User: What chemical problem does this TPR repeat-containing protein pose for a nanobody?

Target: MSERAAAHIDRGWELHAQRQYEQAIEEFRKAIEVDGNAIDAYYGLGLAAKAAGRKETAIAAFEKVLTLLPTVEDRGKAQILSRLTQAHLQWLRGSNGEA

Starting nanobody: DVQLVESGGGLVQPGGSLRLSCVASGFTISDEHMGWVRQAPGKGLEWVSYILTDGKTYYADSVEGRFAISRDNAKNTLYLQMNRLKPEDTAVYYCAKEYLLIIPTFRGIKFIAGQGTQVTVSS

Computed backbone of the complex, before any changes:
């Protein structure tokens, strides 16, 4: 992951922690523009978009995380990301489910 | 603002038990994936356990069968029951919102973690 992409990811997490979700989305998108395979940026985008109520954006981002999992060398990290991401997708698709 | 306050740590002999508590304010713990991470002396952060919003629980291999995560939604409190403690479990334990559950990918831990609670397992 490039140094510039990492800087945007760090700002995204800081903004998310401050509950500034729309601004966090922008920073995670900038990280993706720098490195289109930055799995951390897609995960952060998914979380920020979910918190902002942008379900389609969140789903797309989490689906991209799942696609990138095979590229993660740390298999423990990959396992955690997989479990959390699938839980997010289940929640997002269930809350979009017609009751 | 979000605040997490850990307690319940202490000095215990190998084979002993402790129950950690984490009181949350500023958010509802049942709306978030929650968990415990720890930092042993001179080491990085290690994931310990998490509980998803639907109640499913997961554990690191090193603690599975010995630790149990739970929550009390009425008290907005997360728990970690630690049994059959080993010297290797010595660490500062933090409760965490989702950000900390992906420690290998998250570098801003100090923005969203509490002060932690020290667990020392010493013979």
């Amino acid at each position: 992951m490039s140094e510039r992409a990492a800087a945007h990811i760090d700002r995204g997490w800081e903004l998310h922690a401050q509950r500034q979700y729309e601004q966090a989305i922008e920073e995670f998108r900038k990280a993706i523009e720098v490195d289109g395979n930055a799995i951390d940026a897609y995960y952060g985008l998914g979380l920020a978009a979910k918190a902002a109520g942008r379900k389609e954006t969140a789903i797309a981002a989490f689906e991209k995380v799942l696609t990138l999992l095979p590229t993660v060398e740390d298999r423990g990290k990959a396992q955690i990301l997989s479990r959390l991401t699938q839980a997010h997708l289940q929640w997002l698709r269930g809350s979009n489910g017609e009751a | 603002d979000v605040q997490l306050v850990e307690s319940g740590g202490g000095l215990v002999q190998p084979g002993g038990s402790l129950r950690l508590s984490c009181v949350a304010s500023g958010f509802t713990i049942s709306d978030e994936h929650m968990g415990w991470v720890r930092q042993a002396p001179g080491k990085g952060l290690e994931w310990v356990s998490y509980i998803l919003t639907d109640g499913k629980t997961y554990y690191a291999d090193s603690v599975e069968g010995r630790f149990a995560i739970s929550r009390d939604n009425a008290k907005n409190t997360l728990y970690l029951q630690m049994n059959r403690l080993k010297p290797e479990d010595t660490a500062v334990y933090y409760c965490a919102k989702e950000y900390l559950l992906i420690i290998p990918t998250f570098r801003g831990i100090k923005f969203i973690a509490g002060q932690g609670t020290q667990v020392t397992v010493s013979s």

Model: Its helices mix nonpolar side chains with polar and charged ones, so a binder must cover greasy surface without stranding groups that need water or a hydrogen-bond partner. Nothing here is measured in a lab: structures and outcomes alike are computed predictions. Numbering is sequential along each chain, and the parent is the best design so far.

User: Does the nanobody mutant Y50N/E98D/R107Y improve on the start?

Model: No, predicted binding declines. Neither design has a reliable placement on the target, so contacts cannot explain why. The start remains the parent.

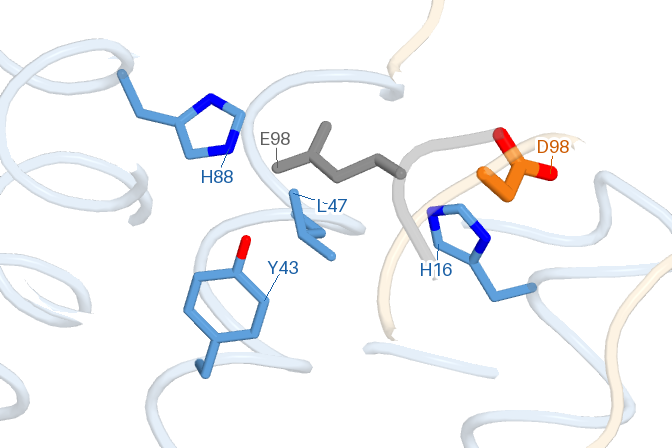
E98D near target H16, Y43, L47 and H88, with the old side chain gray, the new one orange and target residues blue. Each close-up shows one of several predicted models, with close polar atoms joined by dashes; only those that persist from model to model count as bonds in the text.

User: If E98N were made, would binding suffer?

Model: Yes, it is predicted to suffer. The swap shortens the side chain and removes its charge, but the complex is still too uncertain to interpret. It is dropped.

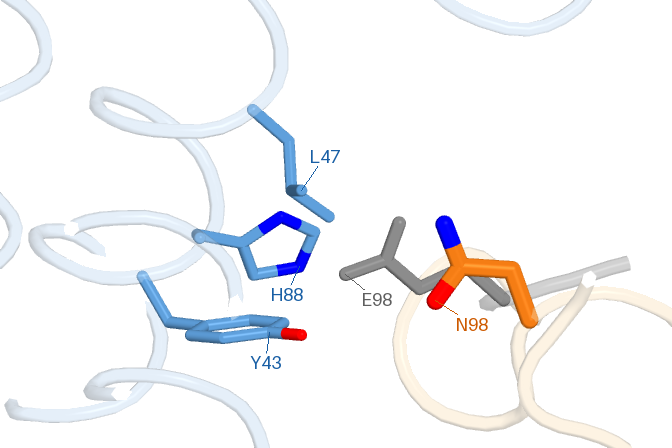
E98N beside target Y43, L47 and H88.

User: True or false: K56R/I103Y/F111L changes binding very little.

Model: False; predicted binding improves, and this becomes the parent. A defined complex emerges, with binder Y103 resting against target W13 and hydrogen-bonding to target D40, a dual role suited to a ring bearing a hydroxyl. Binder L111 lies against target E14, while R56 has no consistent partner. This mutant alone cannot apportion the credit.

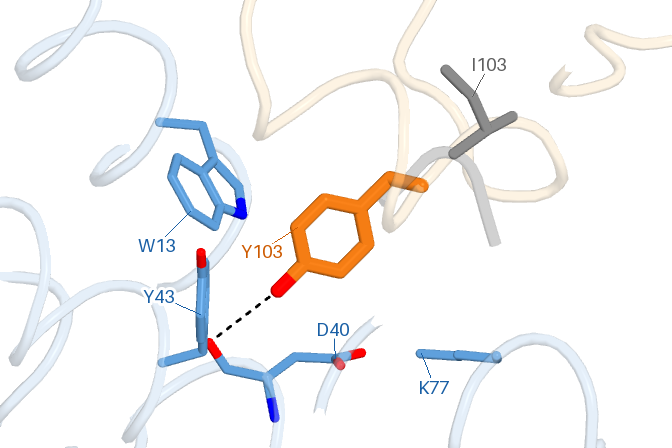
I103Y with target W13, D40, Y43 and K77.

User: True or false: Y103S/T105S/L111H would outperform the parent.

Model: False, it is expected to underperform, so the parent stays. S103 loses target W13 and D40, H111 only grazes target E14, and position 105 has no steady partner either way. Binder Y50 and I102 also stop packing against target R83 and L84, respectively. Binder V2 gains packing and a backbone hydrogen bond with target A17, apparently too little to compensate.

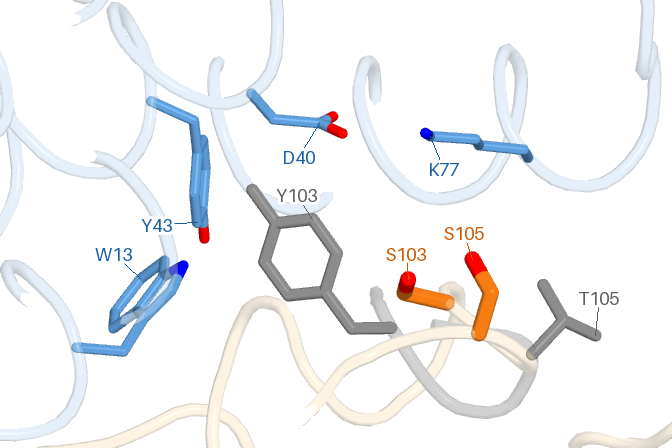
Y103S/T105S with target W13, D40, Y43 and K77.

User: Does L52I/L101Y/K110V bind better than the parent?

Model: No, predicted binding falls steeply, and the mutant is discarded. In the parent, L52 just brushes target L84, L101 brushes target I80, and K110 has no lasting contact. The mutant cannot be placed reliably, and those sparse contacts do not explain so large a loss.

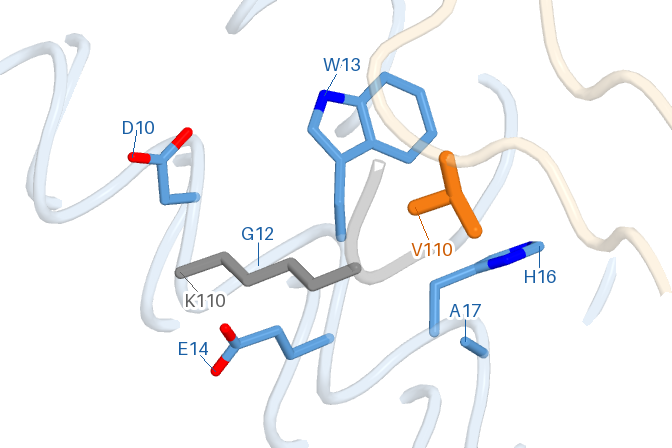
K110V, overlaid on the parent's pose, with target D10, G12, W13, E14, H16 and A17.

User: Would binding suffer with Y103I?

Model: Yes, modelled binding suffers. Replacing the tyrosine that meets target W13 and D40 leaves no dependable complex. This reversal isolates Y103 as a contributor to the earlier gain, and it stays.

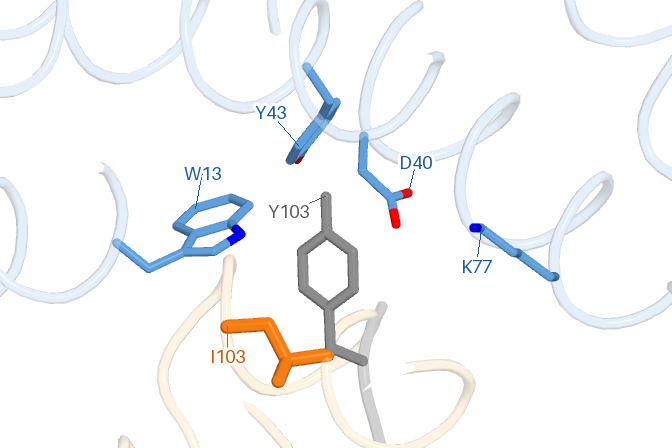
Y103I near target W13, D40, Y43 and K77.

User: True or false: T53I/G108L makes little difference.

Model: False; predicted binding improves greatly, giving a new parent. Neither old residue has a steady contact, whereas I53 nestles against target A87 and W91, and L108 against target W13. Binder V2, R107 and I112 also gain packing with target R19, E14 and A17, respectively. Burying more nonpolar surface is a plausible reason, though the two swaps' shares are unresolved.

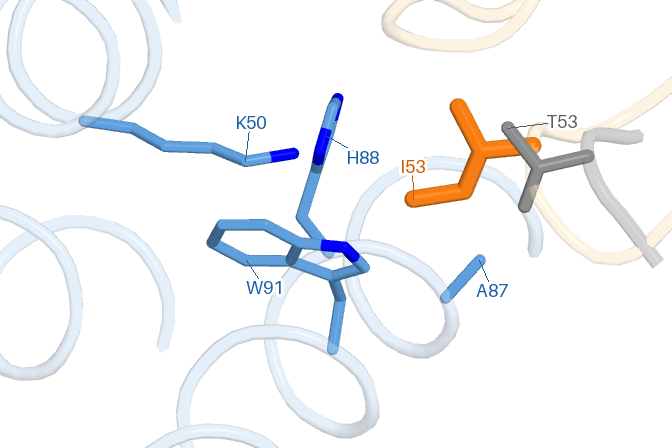
T53I with target K50, A87, H88 and W91.

User: True or false: Y103I would outperform this new parent.

Model: False, it is again predicted to underperform, and Y103 is kept. Here both side chains lean on target W13, so the contacts do not explain the difference. Perhaps a flat ring suits this spot better than a branched chain.

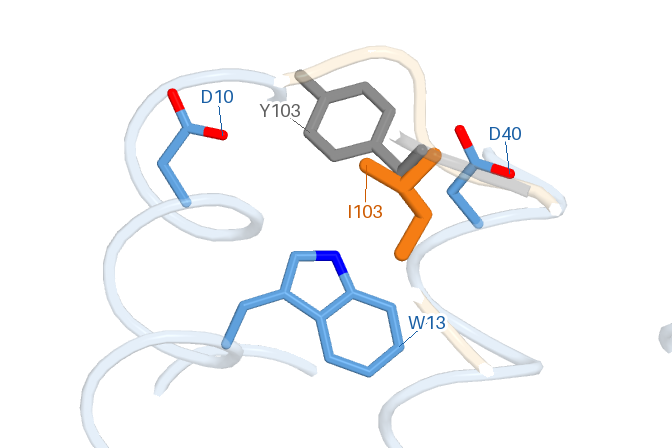
Y103I with target D10, W13 and D40.

User: Does E98R improve binding?

Model: No, computed binding declines sharply. Binder E98 hydrogen-bonds to target Y43 and H88 and sits against target L47; with arginine, the nanobody has no trustworthy placement. Glutamate accepts hydrogen bonds, while arginine is longer, positive and a donor, so it probably cannot serve the same partners. E98 stays.

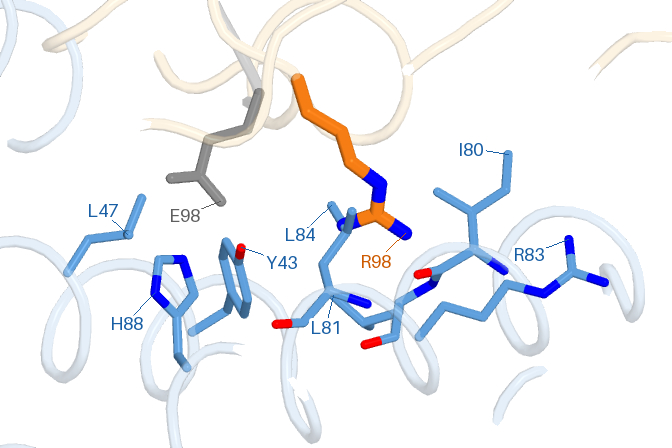
E98R, overlaid on the parent's pose, with target Y43, L47, I80, L81, R83, L84 and H88.

User: If I53N were made, would binding suffer?

Model: Yes, the predicted loss is large, so I53 is retained. Close packing against target A87 and W91 gives way to glancing contact with those two, K50 and H88. Binder V2 also loses its packing with target R19, and binder R107 with target D10. A polar amide seems a poor substitute for hydrocarbon beside alanine and tryptophan.

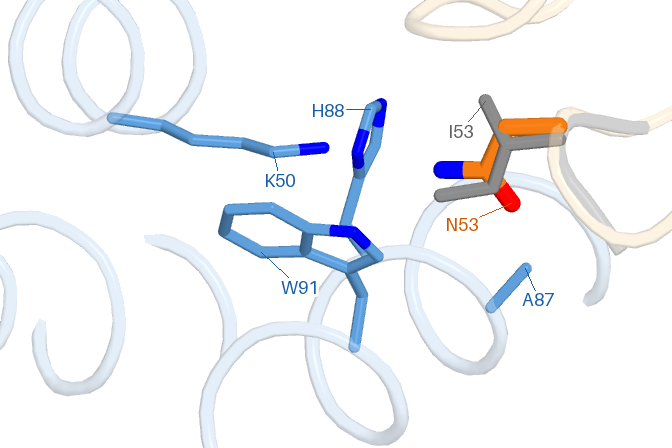
I53N among target K50, A87, H88 and W91.

User: True or false: E32L changes binding very little.

Model: False; modelled binding improves, and this mutant becomes the parent. E32 has no stable partner, but L32 fits against target H16 and L47, probably covering surface that a carboxylate suits poorly. The gain comes despite lost packing between binder R107 and target E14, and between binder L108 and target W13.

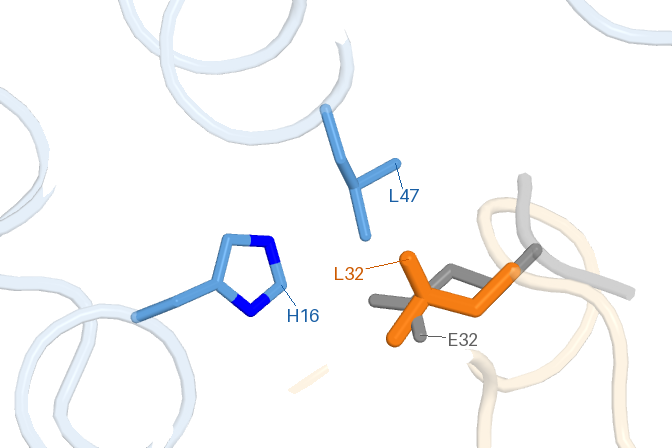
E32L beside target H16 and L47.

User: True or false: L108V would outperform the parent.

Model: False, the predictions roughly tie, and the parent stays. L108 now only skims target D10 and W13, and V108 skims D10 alone, which may be why shortening it matters little. Binder Y103 also loses its packing against target K77 without evident cost.

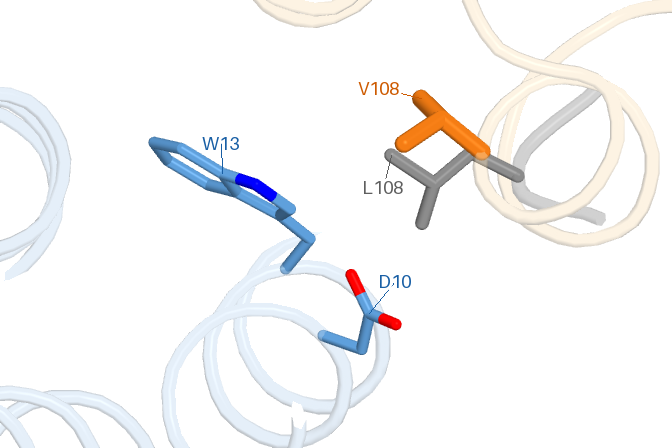
L108V near target D10 and W13.

User: Does I53G bind better than the parent?

Model: No, predicted binding is far weaker. Glycine has no side chain to replace isoleucine against target A87, H88 and W91. Binder L32 also loses target L47, and binder H33 its hydrogen bond to target H88, although binder L111 gains target A17. Together with I53N, this suggests that position 53 needs nonpolar bulk. I53 stays.

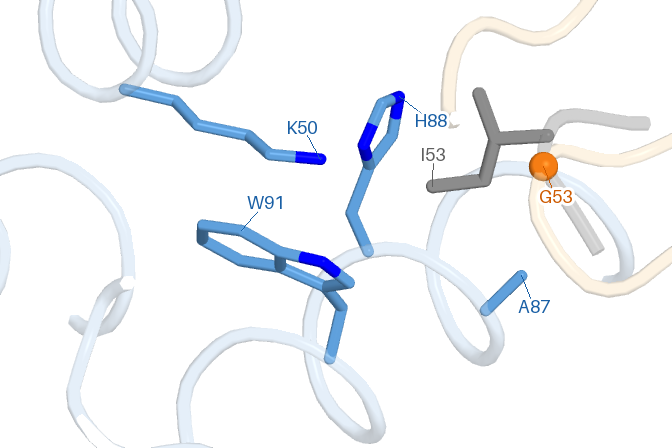
I53G with target K50, A87, H88 and W91.

User: Would binding suffer with L32T/E98D/Y99F?

Model: Yes, it is expected to suffer badly, and none of these swaps is kept. In the parent, L32 meets target H16 and L47, E98 bonds to target Y43 and H88, and Y99 rests on target W13. The mutant has no reliable arrangement. Aspartate may be too short to reach glutamate's partners, but no single swap can be blamed.

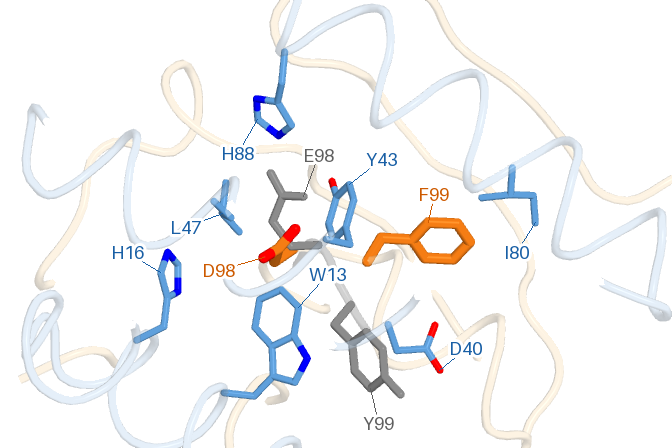
E98D/Y99F, overlaid on the parent's pose, with target W13, H16, D40, Y43, L47, I80 and H88.

User: True or false: Y58L/Y99F leaves binding nearly unchanged.

Model: False; predicted binding deteriorates greatly, so the parent stands. L58 still lies against target R83, but F99 leaves target W13 and merely grazes target L84. Binder L100 and L108 pack against W13 instead. Hydrogen bonds from binder H33 and Y50 to target H88 and R83, respectively, disappear, as does binder L32's packing with target L47. The interface appears to rearrange, and either swap could be responsible.

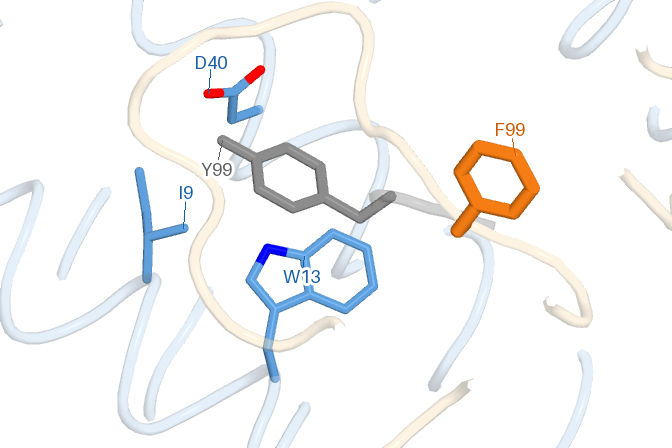
Y99F near target I9, W13 and D40.

User: True or false: L32N would outperform the parent.

Model: False, it is predicted to underperform, and L32 stays. N32 gives up target H16 and L47. Binder V2 and G26 lose their contacts with target R19, and binder Y103 with target K77, while binder L108 regains target W13. Both asparagine and glutamate trail leucine, suggesting that nonpolar character matters here.

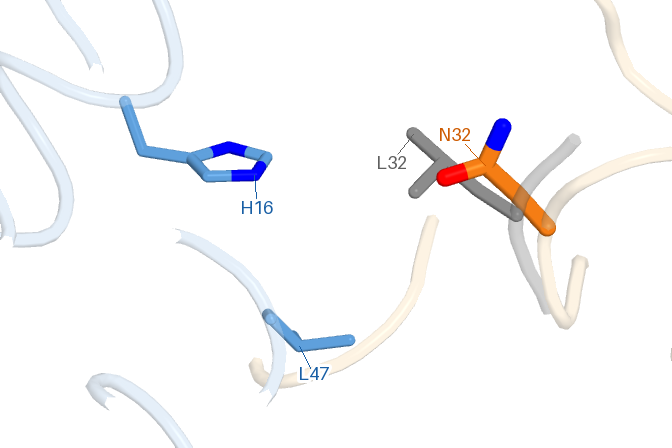
L32N beside target H16 and L47.

User: Which design is best overall?

Model: The one carrying E32L/T53I/K56R/I103Y/G108L/F111L, which has a confidently modelled interface and is predicted to bind far better than the start.

Its sequence: DVQLVESGGGLVQPGGSLRLSCVASGFTISDLHMGWVRQAPGKGLEWVSYILIDGRTYYADSVEGRFAISRDNAKNTLYLQMNRLKPEDTAVYYCAKEYLLIYPTFRLIKLIAGQGTQVTVSS

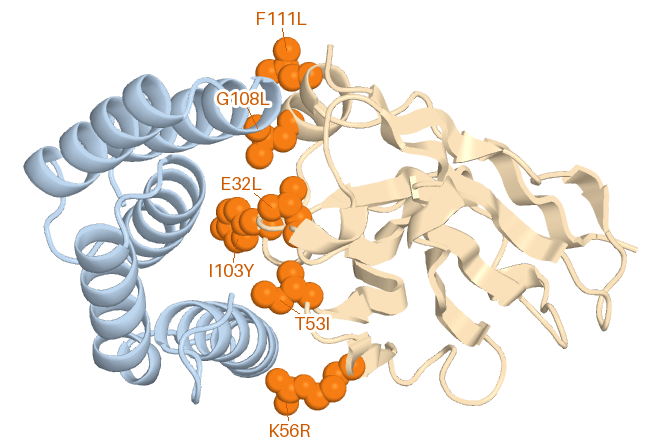
The whole final complex, with the target pale blue, the binder pale orange and side chains that differ from the start as orange spheres.

User: What does this target want from a binder?

Model: The predictions favor nonpolar bulk at binder 32, against target H16 and L47, and at binder 53, against target A87, H88 and W91. They favor glutamate at binder 98, hydrogen-bonding to target Y43 and H88. They also prefer tyrosine at binder 103, which meets target W13 in earlier parents and target K77 in the final design.

Other contacts support these, though their individual worth is untested. Binder H33, W47, Y50, Y58 and I102 line the target helix from K77 to H88, binder Y99 covers target W13, and binder R107 forms a salt bridge with target D10. Binder V2, G26 and I112 gather around target A17 and R19. Binder 108 tolerates leucine or valine.

The predictions argue against polar residues at binder 32 or 53, glycine at 53, arginine or asparagine at 98, isoleucine at 103, and the combined swaps Y58L/Y99F and L52I/L101Y/K110V.